Q: What is the target, and where does the binder meet it?

A: It is a bacterial RelE/ParE family toxin from a type II toxin-antitoxin system. The binder, a nanobody, is modelled against a mostly helical surface that mixes hydrophobic and charged side chains. All structures and binding outcomes here are computer predictions, not measurements.

Q: Here is the target sequence: MRFSVLFTREASGQLDRLETTPASAKRLKAVRKTLGLMETNLRHPSLNTHKFSSLNGPNGEEVFESYAENKTPAAFRVFWHYGPSQGKITIIAITPHP

And here is the starting nanobody: EVQLVESGGGLVQPGGSLRLSCAASGFSFSFYAMSWVRQAPGKGLEWVAVISPFGIIIDYVDSVKGRFTISRDNAKKSLYLQMNSLRAEDTAVYYCARLDGGNRRSLSAIDVRGQGTLVTVSS

Predicted starting complex, target first:
């Protein structure tokens, strides 16, 4: 199932900074691949998606974390929730630490 | 299939204006930085402008600063270049380009380029 991927202001800034940081080129490709998988196959096992219970979306939405890199404490993750409408997901942050 | 299709080129007098458009399809447009590059007759490719995925970071080659404005509309999957105060030396084929990240001023970051649209600035 395909989802429309929306971005918060914070997540947009994080992606923009990755795009302009040459030392982050490998990480950027991994993040972009992860976003592409979330768009086309949100349940793909390689995303290692887990509920992130210490944060909720602005309307109480459950927040999930999906991994862009191997699952380590410093791994870059994509934090997101379903919505705001059916068939959409909202990226909240792209970071190792929310 | 990834496609970039430029339009809006033409013949214009010095001091005139043109707006170039680029329609993107076949990829998630909002995930990529985009660029305009140009090739003048008998010359190599020159980087002109770059815009980050959400437009927070924008840069231009010095020769067009203050005259050209890059913009994008992620909902329409479109990239634009507003060109004002055109000069004879702006004559070139202009290409819309998708960047694979890294050095935003480098032509080596381009992974997809359109067919181009010709801009001729002549009296």
């Amino acid at each position: 199932m395909r989802f429309s991927v929306l971005f918060t202001r914070e997540a947009s800034g994080q992606l923009d900074r990755l795009e302009t940081t040459p030392a982050s080129a490998k990480r950027l490709k991994a993040v972009r691949k992860t976003l592409g998988l979330m768009e086309t196959n949100l349940r793909h096992p390689s995303l290692n998606t887990h509920k992130f219970s210490s944060l909720n979306g602005p309307n109480g939405e459950e927040v999930f974390e999906s991994y862009a890199e191997n699952k380590t404490p410093a791994a870059f993750r994509v934090f997101w929730h379903y919505g705001p409408s059916q068939g959409k997901i909202t990226i909240i942050a792209i970071t190792p630490h929310p | 299939e990834v496609q970039l299709v430029e339009s809006g080129g033409g013949l214009v007098q010095p001091g005139g204006s043109l707006r170039l458009s680029c329609a993107a399809s076949g990829f998630s447009f909002s995930f990529y930085a985009m660029s305009w590059v140009r090739q003048a007759p008998g010359k190599g490719l020159e980087w002109v402008a770059v815009i980050s995925p959400f437009g927070i970071i924008i840069d231009y080659v010095d020769s067009v600063k203050g005259r050209f404005t890059i913009s994008r509309d992620n909902a329409k999957k479109s990239l634009y270049l507003q060109m004002n105060s055109l000069r004879a030396e702006d004559t070139a084929v202009y290409y819309c380009a998708r960047l694979d990240g890294g050095n935003r001023r480098s032509l080596s970051a381009i992974d997809v380029r359109g067919q181009g649209t010709l801009v001729t600035v002549s009296s």

Numbering each chain sequentially, without an antibody scheme, what happens with leucine in place of Phe54 and proline in place of Gly55, in the binder's CDR2?

A: Predicted affinity falls sharply. Phe54 rests against target Phe7, Ser12, Leu15 and Asp16, and its backbone hydrogen-bonds to that aspartate. The mutant has no reliable placement. Losing the ring or stiffening the loop could be responsible.

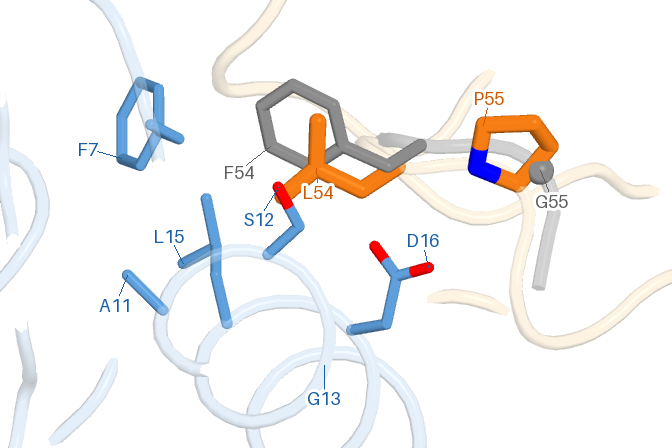
Leucine in place of Phe54 and proline in place of Gly55, overlaid on the earlier pose, with old side chains gray, new ones orange and target residues, including Phe7 and Asp16, blue. These views use one predicted model apiece and draw its polar contacts as dashes; the text counts only contacts that most of the models share.

Q: What about glycine in place of Pro53 and, in CDR3, tyrosine in place of Asp100?

A: That mutant comes out far behind in the prediction. Pro53 sits against target Leu15, Asp16 and Glu19, while Asp100 forms salt bridges with target Lys29 and Arg32. No convincing complex emerges, perhaps because both packing and charge pairing are removed.

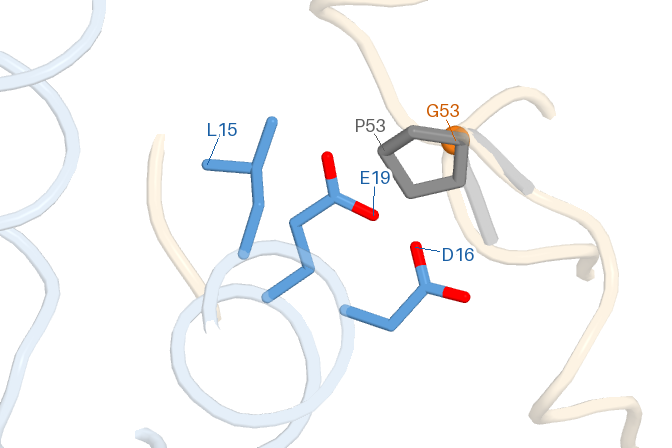
Glycine in place of Pro53, with target Leu15, Asp16 and Glu19.

Q: And tryptophan in place of Phe31, in CDR1, with serine in place of Gly101?

A: The pair is predicted to be very harmful. Phe31 nestles among target Val5, Phe7, Arg32 and Leu35, whereas Gly101 only grazes the toxin. Either larger residue might crowd the interface, but the mutant's position is too uncertain to tell.

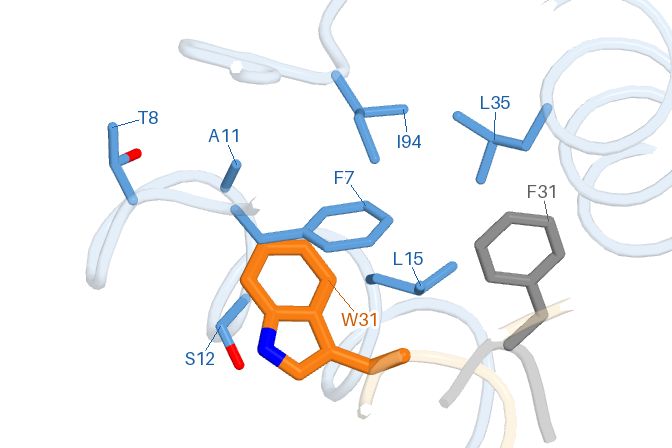
Tryptophan in place of Phe31, with target residues including Phe7, Leu15 and Leu35.

Q: How about glutamine in place of Phe31 and aspartate in place of Tyr32?

A: It is predicted to bind much worse, with no dependable pose. Both original rings lean on target Arg32, and Phe31 also covers hydrophobic residues. Smaller, polar side chains probably cannot supply that packing.

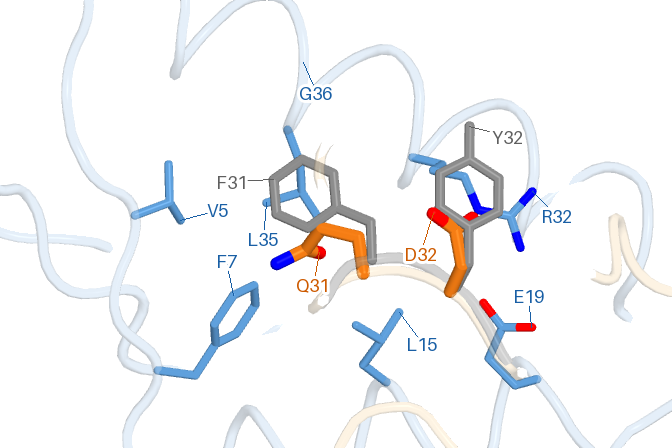
Glutamine in place of Phe31 and aspartate in place of Tyr32, overlaid on the earlier pose beside target Phe7, Arg32 and Leu35.

Q: What does arginine in place of Pro53 do, together with histidine in place of Ile56?

A: Predicted affinity falls steeply. Both original residues touch target Asp16, and Ile56 adds a backbone hydrogen bond. Arginine might seem suited to an acidic neighbour, but it may be too long for proline's space. The mutant gives no trustworthy structure for checking this.

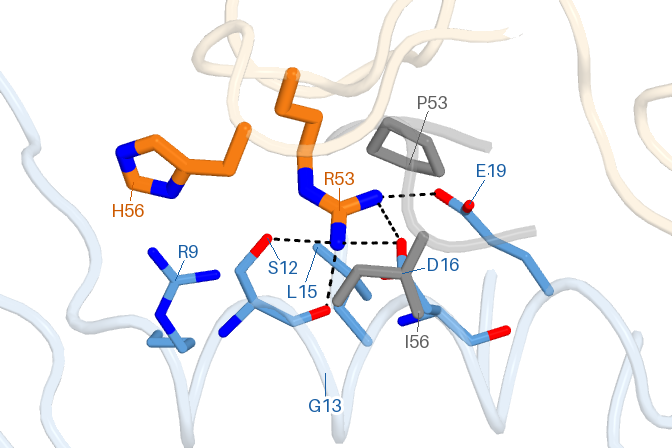
Arginine in place of Pro53 and histidine in place of Ile56, with target Leu15, Asp16 and Glu19.

Q: And asparagine in place of Gly55, alone?

A: It is predicted to be harmless, with no real gain, so the start remains the working design. Either residue only brushes target Asp16. Binder Phe31 loses its contact with target Arg32, and binder Ile57 with target Asp16, at no evident cost.

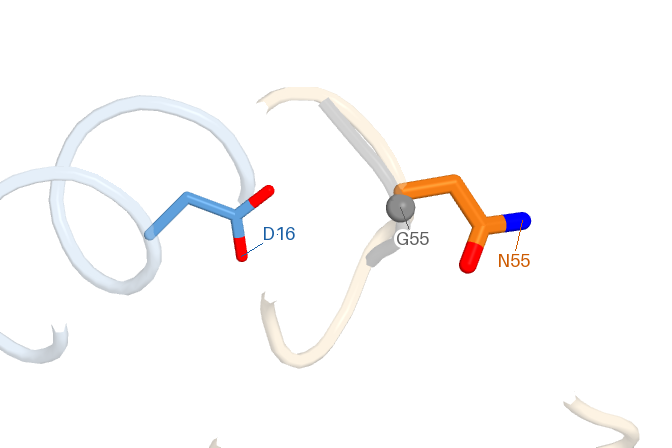
Asparagine in place of Gly55, with target Asp16.

Q: What about proline in place of Tyr32?

A: This replacement is predicted to be very harmful. The ring lying against target Arg32 disappears, and the binder cannot be placed with confidence. Proline also restricts the backbone, so a distorted CDR1 may contribute.

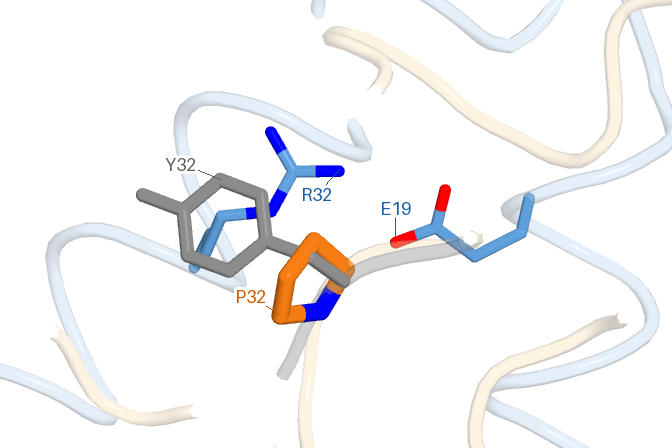
Proline in place of Tyr32, overlaid on the earlier pose beside target Glu19 and Arg32.

Q: Suppose there is phenylalanine in place of Tyr32 and glycine in place of Ile56?

A: Predicted affinity rises greatly, and this becomes the working design. Phe32 still lies against target Arg32, so the hydroxyl appears dispensable. Gly56 gives up packing against target Asp16 but keeps the backbone hydrogen bond. Glycine may ease the loop's turn, though the contacts do not explain the gain and neither replacement can be credited alone.

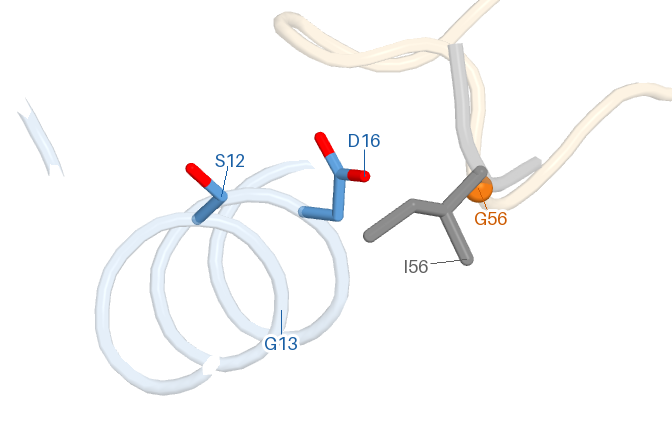
Glycine in place of Ile56, with target Ser12, Gly13 and Asp16.

Q: From there, what about tyrosine in place of Gly55 and alanine in place of Gly56?

A: The mutant is predicted to bind far worse. Gly55 skims target Asp16 and Gly56 hydrogen-bonds to it, but no clear pose survives their replacement. Added side chains may disturb the turn that presents this backbone.

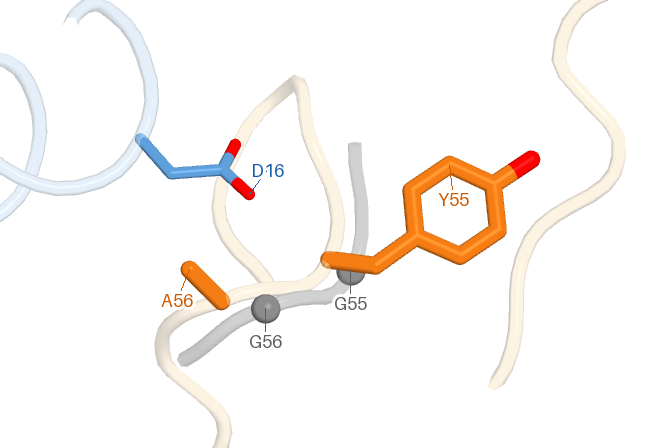
Tyrosine in place of Gly55 and alanine in place of Gly56, overlaid on the earlier pose beside target Asp16.

Q: And glutamine in place of Ser28, in CDR1, with tyrosine in place of Phe54?

A: It comes out far behind in the prediction. Ser28 hydrogen-bonds to target Glu39, and Phe54 fits against target Phe7, Ser12 and Leu15. Both replacements are longer, and without a reliable structure either could be at fault.

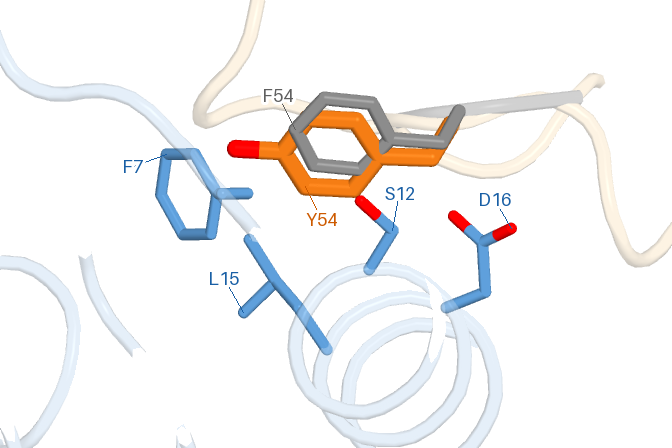
Tyrosine in place of Phe54, overlaid on the earlier pose beside target Phe7, Ser12, Leu15 and Asp16.

Q: What does tyrosine in place of Phe54 do by itself?

A: Predicted affinity again falls sharply. Tyr54 retains target Phe7 but loses Ser12, Leu15 and the backbone bond to Asp16. Binder Asp100 also loses its packing against target Lys29 and a backbone bond to Arg32. The largely hydrophobic patch seems unable to accommodate the added hydroxyl.

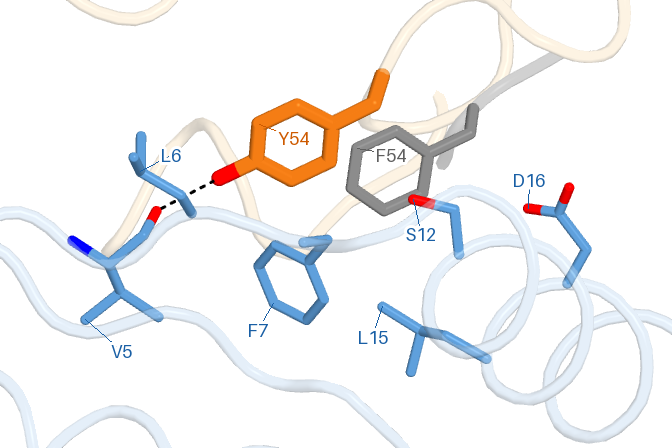
Tyrosine in place of Phe54, with target residues including Val5, Phe7 and Leu15.

Q: How about arginine in place of Ser52 and histidine in place of Phe54?

A: Together they are predicted to be very harmful, leaving the pose unresolved. Little Ser52 hydrogen-bonds to target Asp16 at close quarters, where arginine may not fit. Histidine is more polar than phenylalanine and probably suits target Phe7 and Leu15 less well.

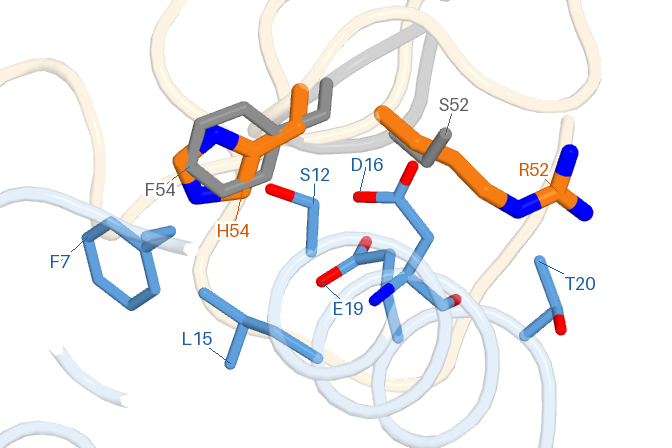
Arginine in place of Ser52 and histidine in place of Phe54, with target Phe7, Leu15 and Asp16.

Q: What happens with glycine in place of Ala33, in CDR1, and valine in place of Leu107, in CDR3?

A: This mutant comes out ahead in the prediction, and both replacements join the working design. Ala33 presses on target Glu19, whereas Gly33 hardly reaches it, and binder Arg104 gains a salt bridge to that glutamate. Removing the methyl may make room for the arginine. Position 107 has no steady target contact either way, but an indirect contribution remains possible.

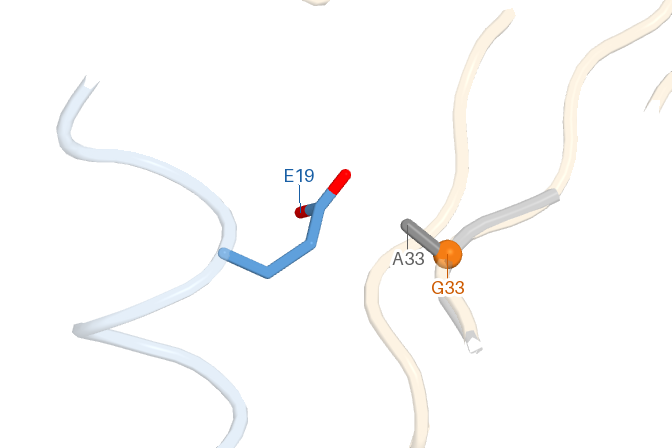
Glycine in place of Ala33, with target Glu19.

Q: And alanine in place of Pro53 with aspartate in place of Arg104?

A: Predicted affinity falls a long way, and no credible complex forms. Arg104 pairs with target Glu19 and touches Thr20, so aspartate could turn attraction into repulsion. Alanine may also sacrifice proline's rigidity and its fit against target Leu15, Asp16 and Glu19.

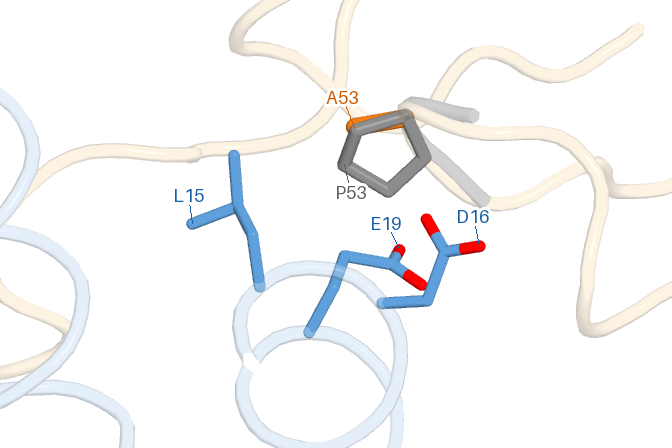
Alanine in place of Pro53, overlaid on the earlier pose beside target Leu15, Asp16 and Glu19.

Q: What about histidine in place of Ile57, in CDR2?

A: It is predicted to bind better and becomes the working design. Ile57 contacts target Asp16, Arg17 and Thr20, while His57 keeps only Asp16 and Thr20. A polar ring may suit this polar stretch of helix, although no new bond appears to account for the gain.

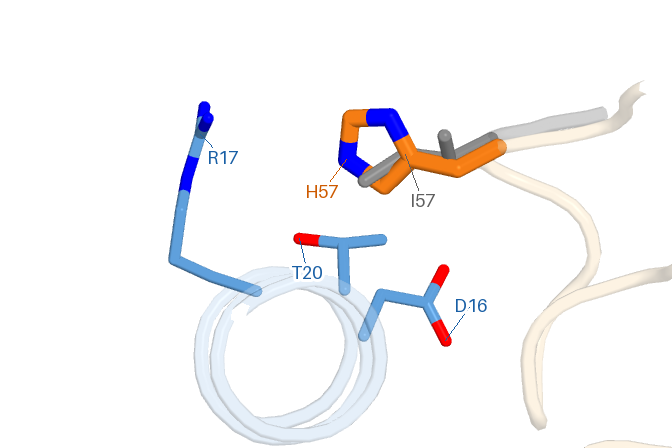
Histidine in place of Ile57, with target Asp16, Arg17 and Thr20.

Q: How does tryptophan in place of Arg104 fare?

A: It is predicted to bind much worse. The salt bridge to target Glu19 and the contact with Thr20 vanish, and Trp104 merely grazes target Ser4, outside the site. Binder Phe31 and Asp100 lose contacts too, including the latter's salt bridge to target Arg32, which suggests the whole nanobody shifts.

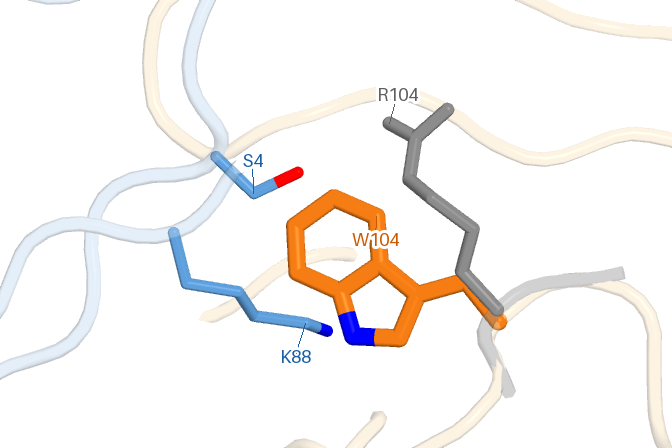
Tryptophan in place of Arg104, with the old binder overlaid on the new pose beside target Ser4 and Lys88.

Q: And tyrosine in place of Arg104?

A: Predicted affinity falls heavily. Tyr104 still touches target Thr20 but cannot form the salt bridge, and a new contact between binder Ser52 and target Glu19 does not compensate. Both aromatic replacements point to the positive charge as important.

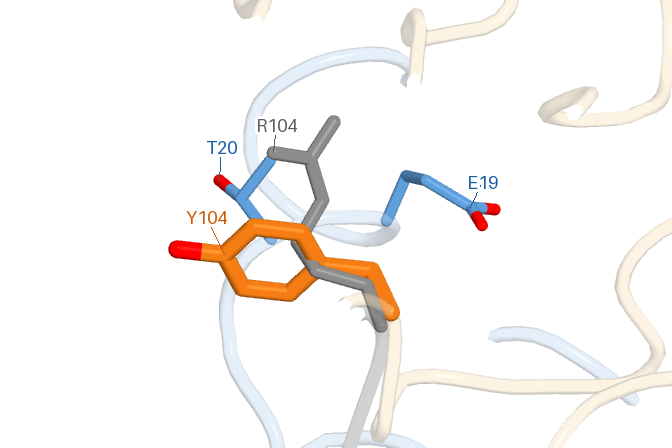
Tyrosine in place of Arg104, with target Glu19 and Thr20.

Q: Which design ranks highest overall?

A: It carries phenylalanine in place of Tyr32, glycine in place of both Ala33 and Ile56, histidine in place of Ile57 and valine in place of Leu107. It is predicted to bind far better than the start, with a confidently modelled interface.

Its sequence is: EVQLVESGGGLVQPGGSLRLSCAASGFSFSFFGMSWVRQAPGKGLEWVAVISPFGGHIDYVDSVKGRFTISRDNAKKSLYLQMNSLRAEDTAVYYCARLDGGNRRSVSAIDVRGQGTLVTVSS

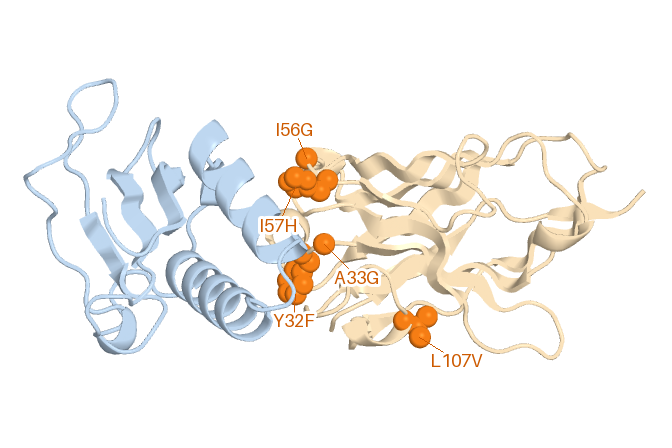
The whole final complex, with the target pale blue, the binder pale orange and side chains that differ from the start as orange spheres.

Q: What does this target want from a binder?

A: The predictions favor phenylalanines at binder positions 31 and 54, covering the hydrophobic surface of target Val5, Phe7, Leu15 and Leu35, and an aromatic ring at 32 against target Arg32. Around target Asp16 they favor a compact CDR2, with Ser52 and the backbones of Phe54 and Gly56 supplying hydrogen bonds, and Pro53 and the polar His57 packing alongside.

They also favor complementary charges in CDR3: Asp100 for target Lys29 and Arg32, and Arg104 for target Glu19, perhaps given room by binder Gly33. Binder Ser28 adds a hydrogen bond to target Glu39.

The clearest things to avoid, each predicted to be very harmful alone, are tyrosine at 54, proline at 32 and a neutral aromatic at 104. Bulky residues at 52, 53 and 55 also look unfavorable, though that evidence comes only from paired replacements.